# Residue Swaps Across the Interface of a Flavin Reductase Minibinder

## The covered surface

The binder covers a face of the target built from neighbouring β-strands and the loops that join them. Much of this face is hydrophobic, with valine, leucine and phenylalanine side chains exposed along the strands. Polar and charged residues, including arginines, lie among and around them. The target is a flavin reductase from Actinomycetota, and the sequence shown may be only one domain of it. Enzymes of this family reduce flavins using a nicotinamide cofactor.

Target sequence: MSSFPTGVAVVTSLDTAGEPQGMTCTSLLSVTLRPPTLLVSLRHGSATLAAVIARGVFSVNLLHAGAREIAELFSRPVESRFSRVSWRLSAHGAPWLVDAALGVADCSVVGATDVRDHRLVFGEVRHVSVCESDALLYGRRRFGSWAVPAPDVGGRSTSGTGSAGTSPR

The binder is an 81-residue minibinder, and three of its helices and its first strand face the target.

Starting binder sequence: MEEYYFTVPKEEIPKLEDLMLDAIEEGDFEELAYLALFYMKYQADKKGDYEEIERLERAMGVRLNLKKDEESYTLIIKELN

Folding the sequences together gives this model.
């Protein structure tokens, strides 16, 4: 059970034909290393992943709380998703969901690895655009805090399986 | 200069992909980041092919090393300025 939603985002890019692609992503990581780096998890077989890999550029659109319909739209195989949302190209050339997003992080792909039916993609953050709401200041702090030193990694090492809660599966 | 440590017991090495999938499902993004870096470095050391991992190190401003102990491997992440 989750008391508060963690950030829900839509990862976007342009495919080789210049068409917008995007999919909802709930596996978002902000790494505090220099320079700032995001880790996203994308399922194999999506047109969005193909666009991200082919273009080497993507954006992470952090959705505001009222954008549940947008999160659902981009989580389903719906034709012409981008005709149903307001969007513009970001400063670095990926779709920015201007009405749905609290902020957008434009990223360059700097590494990737496959994990079964997912591809983990590391993106160096090149630019961040935020809404003029004070609520986005909290999100920006979160982008800067995730590469936390793990001083006691040898204390109770769980090999990555020791979380007490369960995400929806 | 900061250093970060992430240790995986040797018996868990064959399960690394399962551990990453669990972290994805649980939303444990810090664990996922450490597991992913560990996995990529482990594979690079195993294959002797460092081109991709070195590109990632440069982009992130870090040096990654695996230290093998009797019962575990430890990923050492050293920040470079």
């Amino acid at each position: 059970m989750s008391s508060f939603p963690t950030g829900v985002a839509v990862v976007t890019s342009l495919d080789t034909a210049g068409e917008p692609q995007g999919m909802t992503c709930t596996s978002l990581l902000s790494v505090t290393l220099r320079p700032p780096t995001l880790l996203v998890s994308l399922r194999h077989g999506s047109a969005t992943l193909a666009a991200v890999i082919a273009r080497g550029v993507f954006s992470v659109n952090l959705l505001h709380a009222g954008a549940r319909e947008i999160a659902e739209l981009f989580s389903r195989p719906v034709e012409s998703r981008f005709s149903r949302v307001s969007w513009r190209l970001s400063a670095h050339g990926a779709p920015w969901l201007v009405d749905a997003a609290l902020g957008v992080a434009d990223c360059s792909v700097v590494g990737a690895t496959d994990v079964r039916d997912h591809r983990l993609v590391f993106g160096e953050v090149r630019h961040v655009s935020v809404c003029e709401s004070d609520a986005l200041l909290y999100g920006r702090r979160r982008f800067g805090s995730w590469a936390v030193p793990a001083p006691d990694v040898g204390g109770r090492s769980t090999s990555g399986t020791g979380s007490a809660g369960t995400s929806p599966r | 200069m900061e250093e970060y440590y992430f240790t995986v017991p040797k018996e868990e090495i064959p399960k690394l992909e399962d551990l990453m999938l669990d972290a994805i499902e649980e939303g444990d993004f810090e664990e996922l980041a450490y597991l992913a870096l560990f996995y990529m470095k482990y594979q690079a050391d195993k294959k002797g092919d460092y081109e991709e991992i070195e590109r990632l190190e440069r982009a992130m401003g870090v040096r990654l090393n695996l230290k093998k102990d009797e019962e575990s491997y430890t990923l050492i992440i050293k920040e470079l300025n």

The structures are computer models, and every effect on binding described here was calculated, not measured.

In the starting model, helix 1 of the binder placed Glu17 and Asp18 in salt bridges with target Arg116, while Met20 and Leu21 lay against target Val115. Helix 2 ran over the hydrophobic strands: Leu32 met target Leu39 and Leu120, and Ala36, Leu37 and Met40 met target Phe122. Helix 3 added Leu56 and Ala59 against target Val110, and Met60 against target Val31. On strand 1, Tyr4 rested on target Val148 and Pro149.

Each design below was made from the parent sequence, meaning the best one found up to that point. A design became the new parent only if it was predicted to be better.

## Helix 1 against Val115 and Arg116

The first design carried Met20Ile, in the middle of helix 1. The swap was predicted to be strongly advantageous, and it was carried forward. Met20 had lain against target Val115, and Ile20 kept that contact. The binder also shifted slightly in the model, bringing Tyr39 of helix 2 onto the same valine. A compact, branched side chain may suit Val115 better than a long, flexible one, though the shift may have contributed too.

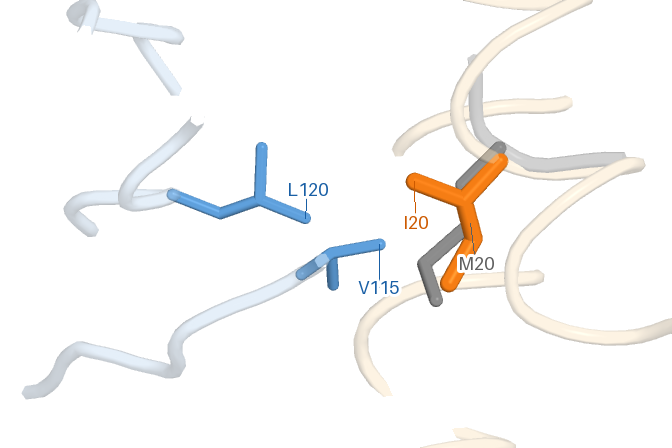
Close-up of Met20Ile with target Val115 and Leu120 drawn; the old side chain is gray, the new one orange and the target's residues blue. Throughout, dashed lines are the polar contacts of just the one model drawn; the description keeps to bonds found in a majority of the models.

Glu17Phe changed a residue one turn earlier on the same helix. Predicted binding was greatly reduced, and the parent sequence stood. Glu17 had touched target Val115 and formed a salt bridge with target Arg116. Phe17 could not be placed reliably in the model, so its new contacts cannot be read. The likely cost is that a phenylalanine side chain offers Arg116 neither a charge nor a hydrogen bond.

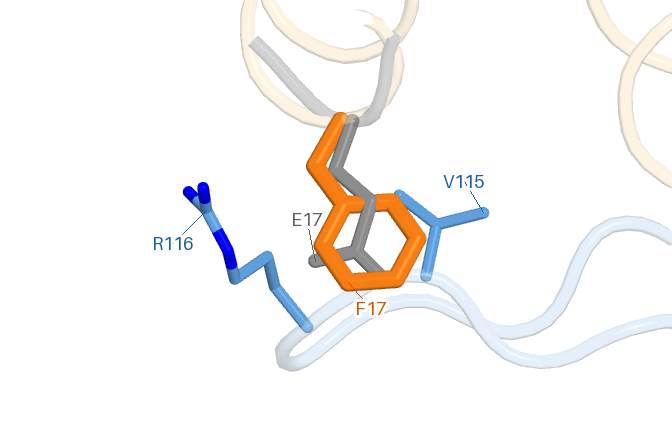
Close-up of Glu17Phe with target Val115 and Arg116 drawn.

The next design paired Glu17Asp with Leu32Asp, the latter on helix 2. The modelled interface deteriorated severely, and the pair was dropped. Asp17 still touched target Val115 but lost the salt bridge with Arg116. Asp32 left target Leu39 and lay against target Leu29 instead. Nearby, Ile24 moved from target His118 to Ser27 and Leu120, and Phe29 lost Thr26 and Ser27. A charge set among leucines and an acid too short to hold Arg116 could each have done harm, but the design does not separate them.

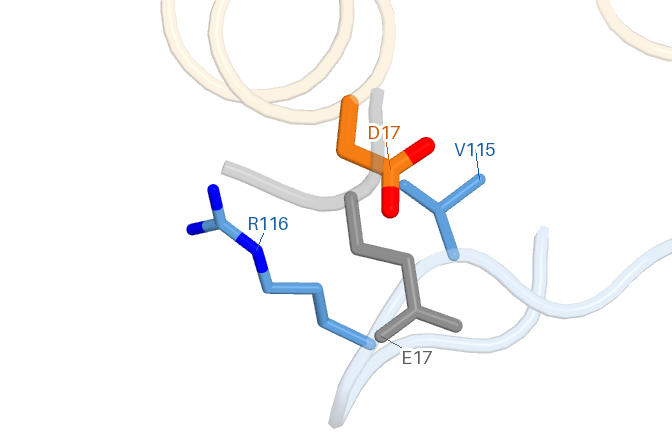
Close-up of Glu17Asp with target Val115 and Arg116 drawn.

## Helices 2 and 3 over the strands

Met40Lys altered the part of helix 2 that faces target Phe122. It was predicted to be highly damaging and was not kept. Met40 had rested on target Thr113 and Phe122; the side chain of Lys40 instead made a hydrogen bond to the backbone of target Ala112. The binder shifted, and Ala36 lost Phe122, Leu56 lost Val110 and Phe29 lost Leu28. New contacts from Glu17, Glu52 and Arg55 did not make up for this. A charged lysine is probably a poor replacement for a hydrophobic side chain beside Phe122.

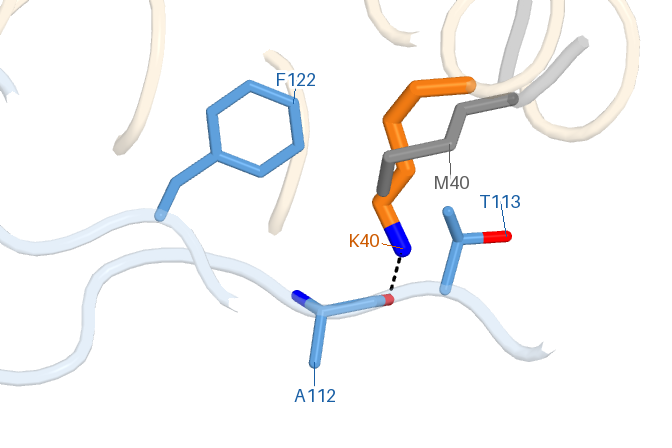
Close-up of Met40Lys with target Ala112, Thr113 and Phe122 drawn.

Phe29Met, at the start of helix 2, was combined with Glu52Gln on helix 3. Predicted binding was improved, by a plain margin, and both swaps entered the parent sequence. Phe29 had touched target Thr26, Ser27 and Leu28; Met29 gave up Thr26 and gained Leu29. Gln52 kept the side-chain hydrogen bond to the backbone of target Ala112 and also settled against Gly111. In the shifted model, Leu32 gained target Leu120 and Met40 gained Gly111 and Ala112, while Leu56 lost Val110. A flexible methionine may follow this stretch of the target more closely than a rigid ring, but the gain belongs to the pair, since neither swap was modelled alone.

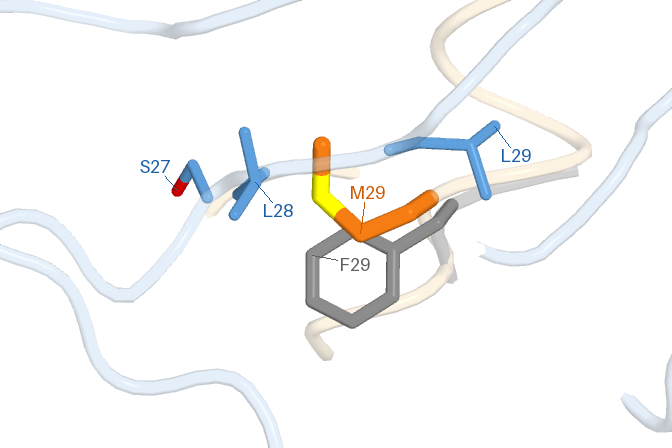
Close-up of Phe29Met with target Ser27, Leu28 and Leu29 drawn.

## Strand 1 and the Arg116 contact

Phe6Thr lay on strand 1. It was predicted to be tolerated, with no meaningful change, so the parent sequence stayed as it was. Phe6 had only grazed target Arg156, and Thr6 made no lasting contact at all. With so little to lose, the small effect is unsurprising.

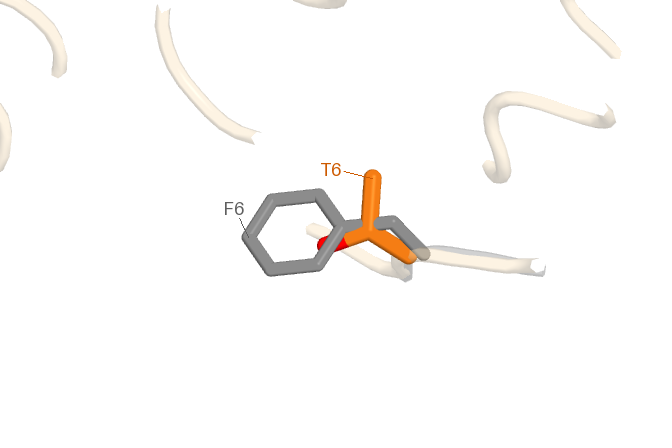
Close-up of Phe6Thr, with no target residue near enough to be drawn.

Glu2Arg, also on strand 1, was joined to Glu17Gln on helix 1. Predicted binding was essentially unchanged, and the pair was not carried forward. Residue 2 had no lasting contact with the target before or after. Gln17 stayed against target Val115 and exchanged the salt bridge with Arg116 for a hydrogen bond. That remaining polar link may be why the loss of charge was borne.

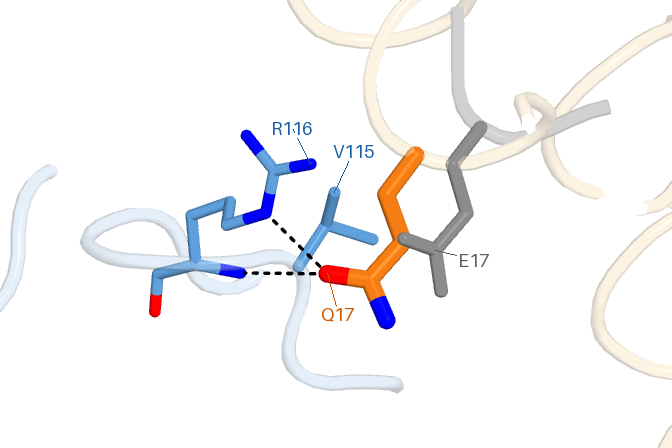
Close-up of Glu17Gln, from the design that also carried Glu2Arg, with target Val115 and Arg116 drawn.

Glu17Gln then appeared with a different partner, Ser72Ala on strand 3. This design too was predicted to be about equal to the parent sequence, which was retained. Residue 72 stayed clear of the target in both models, while Gln17 again touched Val115 and hydrogen-bonded to Arg116. The repeat fits the view that residue 17 needs a polar group able to engage the arginine, and not necessarily a full charge.

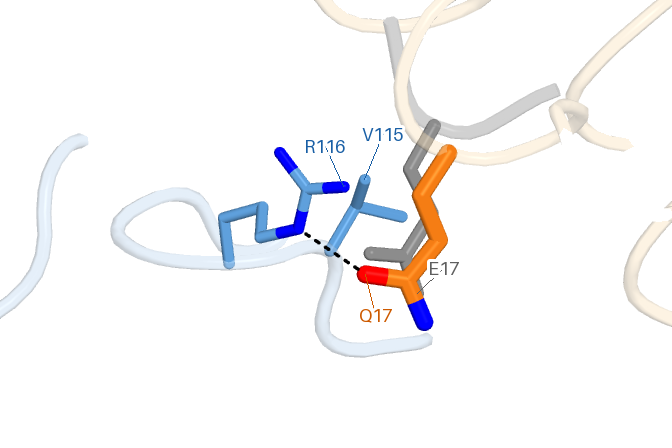
Close-up of Glu17Gln, from the design that also carried Ser72Ala, with target Val115 and Arg116 drawn.

## Leu21, Gln52 and Ala59

Leu21Glu on helix 1 was combined with Gln52Phe on helix 3. The modelled interface deteriorated sharply, and the parent sequence stood. Leu21 had covered target Val115, Arg116 and His118. Glu21 gained a salt bridge with Arg116 but lost the other two residues and came close to the like charge of target Asp117. Phe52 merely brushed target Ala112, without the earlier hydrogen bond or the contact with Gly111. Ala59 also lost target Glu124. Both swaps removed favourable contacts, so the blame cannot be divided between them.

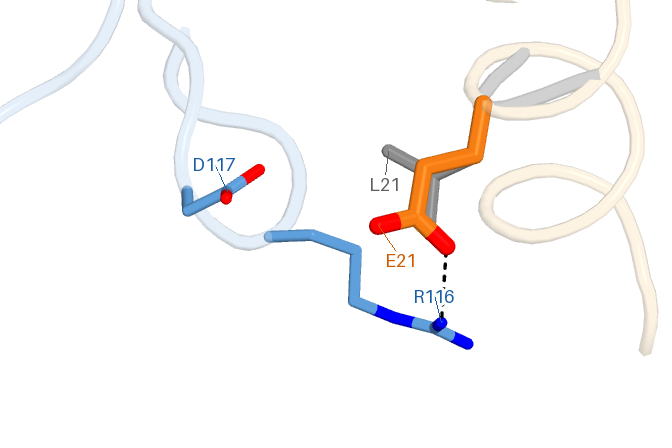
Close-up of Leu21Glu with target Arg116 and Asp117 drawn.

Glu12Asp, in a loop, was paired with Ala59Phe on helix 3. The pair was predicted to be severely damaging and was dropped. Residue 12 had no lasting contact with the target in either model. Ala59 had rested on target Val110 and Glu124, with its own backbone hydrogen-bonded to Thr37. Phe59 touched Pro35, Thr37, Val110 and Glu124, but the backbone hydrogen bond was gone. Elsewhere Met40 lost Gly111 and Met60 lost Thr37, while Gln52 and Leu56 gained contacts. Phenylalanine is probably too bulky for this spot, although strictly the result belongs to the pair.

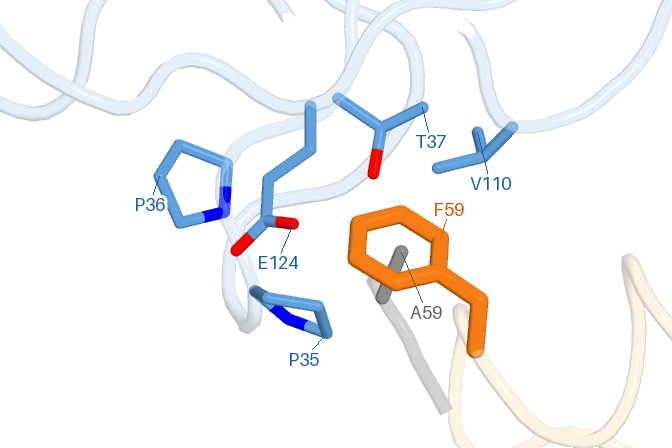
Close-up of Ala59Phe with target Pro35, Pro36, Thr37, Val110 and Glu124 drawn.

## The binder's edge: strand 1 and the loop before helix 2

Tyr5Arg on strand 1 came together with Asp28Val in the loop between helices 1 and 2. Predicted binding was reduced, though less drastically than in the worst designs, and the parent sequence was kept. Neither position held the target firmly before or after. The visible losses were elsewhere: Met40 gave up target Gly111 and Ala112, and Gln52 gave up Gly111. The contacts do not show how the swaps caused this, or which one mattered.

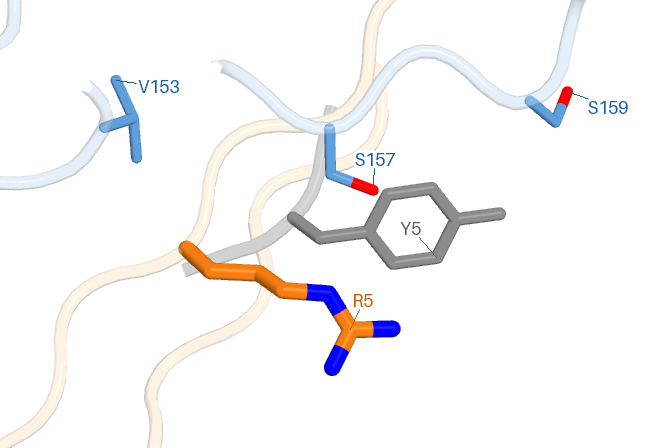
Close-up of Tyr5Arg with target Val153, Ser157 and Ser159 drawn.

Asp28Ser tested the loop position by itself. It was predicted to be tolerated, with no real change, and was not adopted. Residue 28 still had no lasting contact with the target, although Glu30 now met target Pro149, and Ala33 and Tyr34 met Val148. The aspartate therefore seems dispensable here, but this does not show whether valine or Tyr5Arg weakened the previous design.

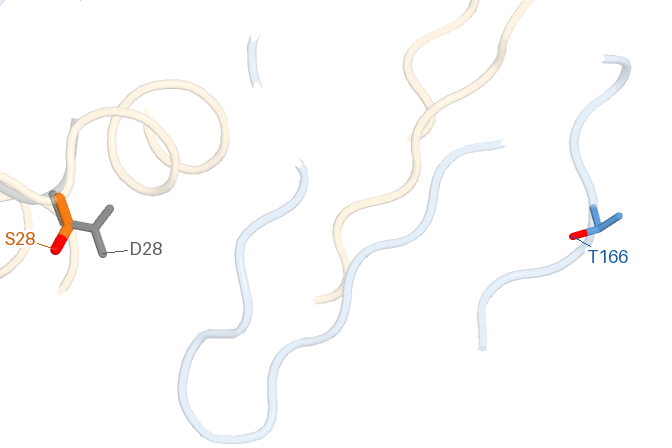
Close-up of Asp28Ser with target Thr166 drawn.

Glu3Leu returned to strand 1. The modelled interface was about as good as before, and the parent sequence remained. Glu3 had no lasting contact with the target, and Leu3 only skimmed Gly160 and Thr161. So slight a contact probably adds little.

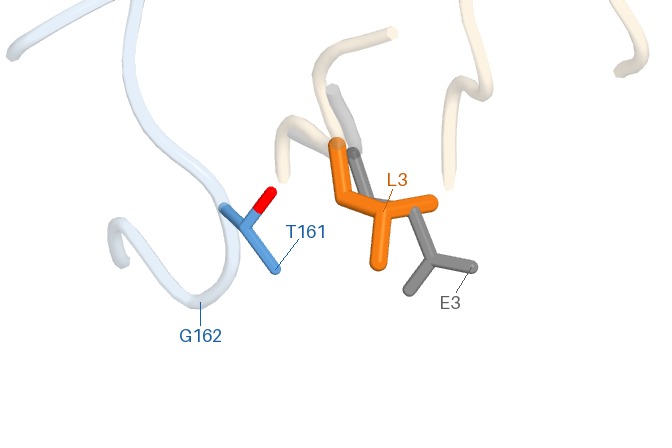
Close-up of Glu3Leu with target Thr161 and Gly162 drawn.

## The faces of helices 1 and 2

Met40Lys was modelled again, now in the parent sequence containing Met29 and Gln52. It was again predicted to be highly damaging and was rejected. Met40 now covered target Gly111, Ala112, Thr113 and Phe122. Lys40 replaced all of this with a side-chain hydrogen bond to the backbone of Ala112, while Gln52 lost both its own hydrogen bond there and its contact with Gly111. Ala59 also lost Glu124. As before, one polar link seems not to repay the loss of hydrophobic contact.

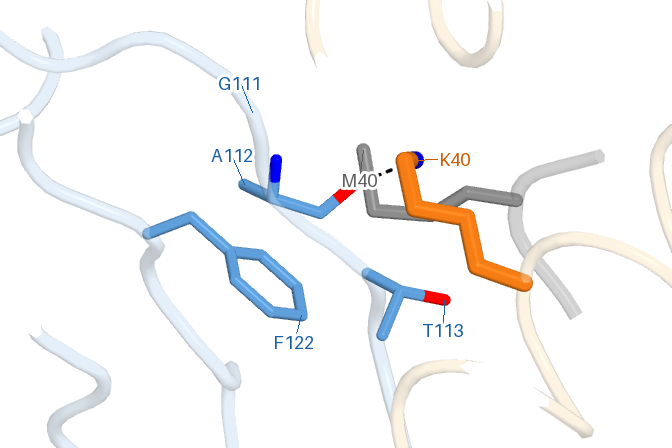
Close-up of Met40Lys in the later parent sequence, with target Gly111, Ala112, Thr113 and Phe122 drawn.

Leu21Met made a conservative change on helix 1. Predicted binding was unchanged within any meaningful margin, and leucine was kept. Met21 touched the same target residues as Leu21: Val115, Arg116 and His118. The two side chains are similar in size and both hydrophobic, which probably explains the match.

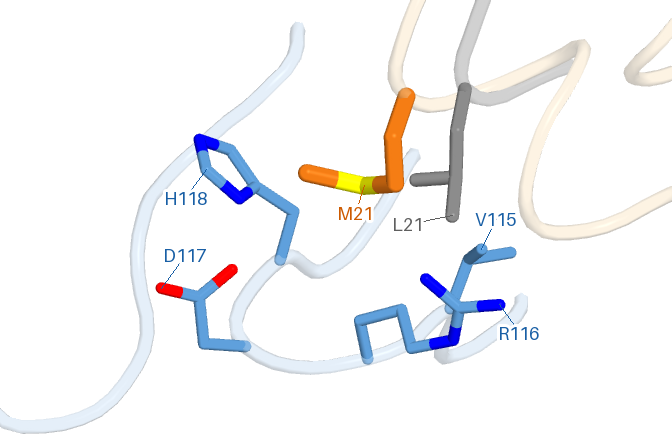
Close-up of Leu21Met with target Val115, Arg116, Asp117 and His118 drawn.

Glu30Lys and Ala33Gln together changed the outer part of helix 2. The pair was predicted to be damaging, to a plain but not extreme degree, and the parent sequence stood. Glu30 had grazed target Leu29 and Trp146; Lys30 grazed Leu29 and Asp152. Ala33 had lightly met Leu29, Val31 and Leu39, whereas Gln33 pressed more firmly on Leu29 and Val31. A larger, polar side chain may fit poorly against these hydrophobic residues, but the contacts give only a partial explanation and the two swaps were not separated.

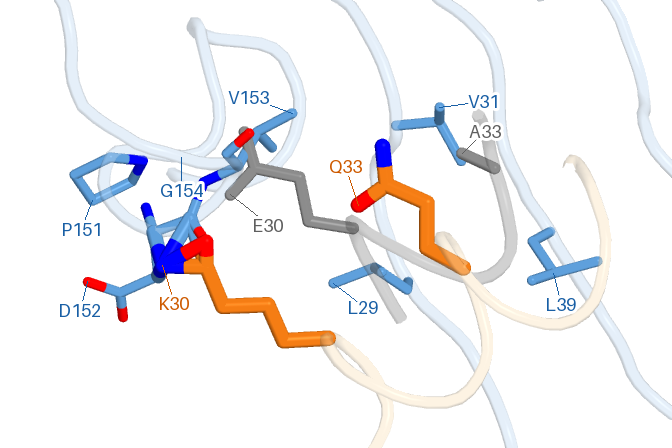
Close-up of Glu30Lys/Ala33Gln with target Leu29, Val31, Leu39, Pro151, Asp152, Val153 and Gly154 drawn.

## The assembled interface

The best design overall combined Met20Ile, Phe29Met and Glu52Gln, and it was predicted to bind far better than the starting sequence.

Final binder sequence: MEEYYFTVPKEEIPKLEDLILDAIEEGDMEELAYLALFYMKYQADKKGDYEQIERLERAMGVRLNLKKDEESYTLIIKELN

In its model, Ile20 and Tyr39 shared target Val115, Met29 lay along Ser27, Leu28 and Leu29, and Gln52 held the backbone of Ala112. Glu17 and Asp18 kept their salt bridges with Arg116.

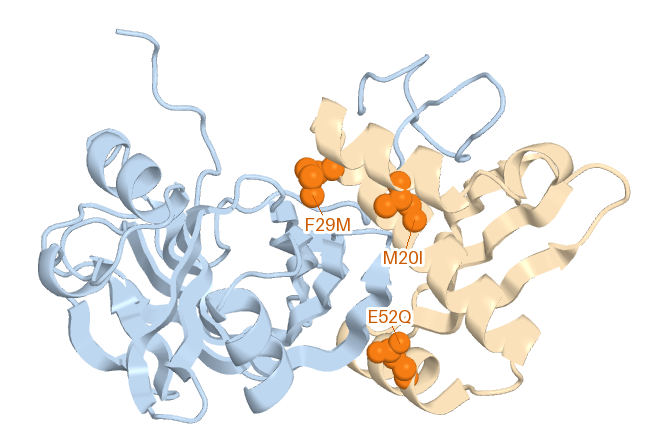
The whole final complex, with the target pale blue, the binder pale orange and the side chains that differ from the start shown as orange spheres.

## What this surface favors in a binder

The predictions favor a hydrophobic centre with a polar grip on Arg116. On helix 1, position 20 did best with isoleucine against Val115, and position 21 accepted either leucine or methionine. Glutamate at 21 appeared only in a damaging pair, so the case against it is suggestive. Position 17 should carry a side chain that can engage Arg116: glutamate served well, glutamine was tolerated in two different pairs, and phenylalanine alone was strongly disfavored. Aspartate there remains uncertain, having been modelled only beside Leu32Asp.

On helix 2, the clearest requirement is a hydrophobic residue at position 40, where lysine was highly damaging in two different parent sequences. Leucine at 32 suits Leu39 and Leu120, and a charge there is best avoided, though that evidence comes from a pair. Methionine at 29 and glutamine at 52 are favored together, with their separate shares unknown. At position 59, a small residue such as alanine appears preferable to a bulky ring, and alanine at 33 looks safer than glutamine; both points also rest on paired swaps.

Away from this core, single swaps at positions 3, 6 and 28 changed little, so these sites leave room for adjustment. They are not free of risk, since Tyr5Arg with Asp28Val weakened the predicted interface without a clear cause. The model therefore favors protecting the hydrophobic contacts of helices 1 and 2 and the polar link to Arg116, and avoiding charge or excess bulk where the binder meets the strands.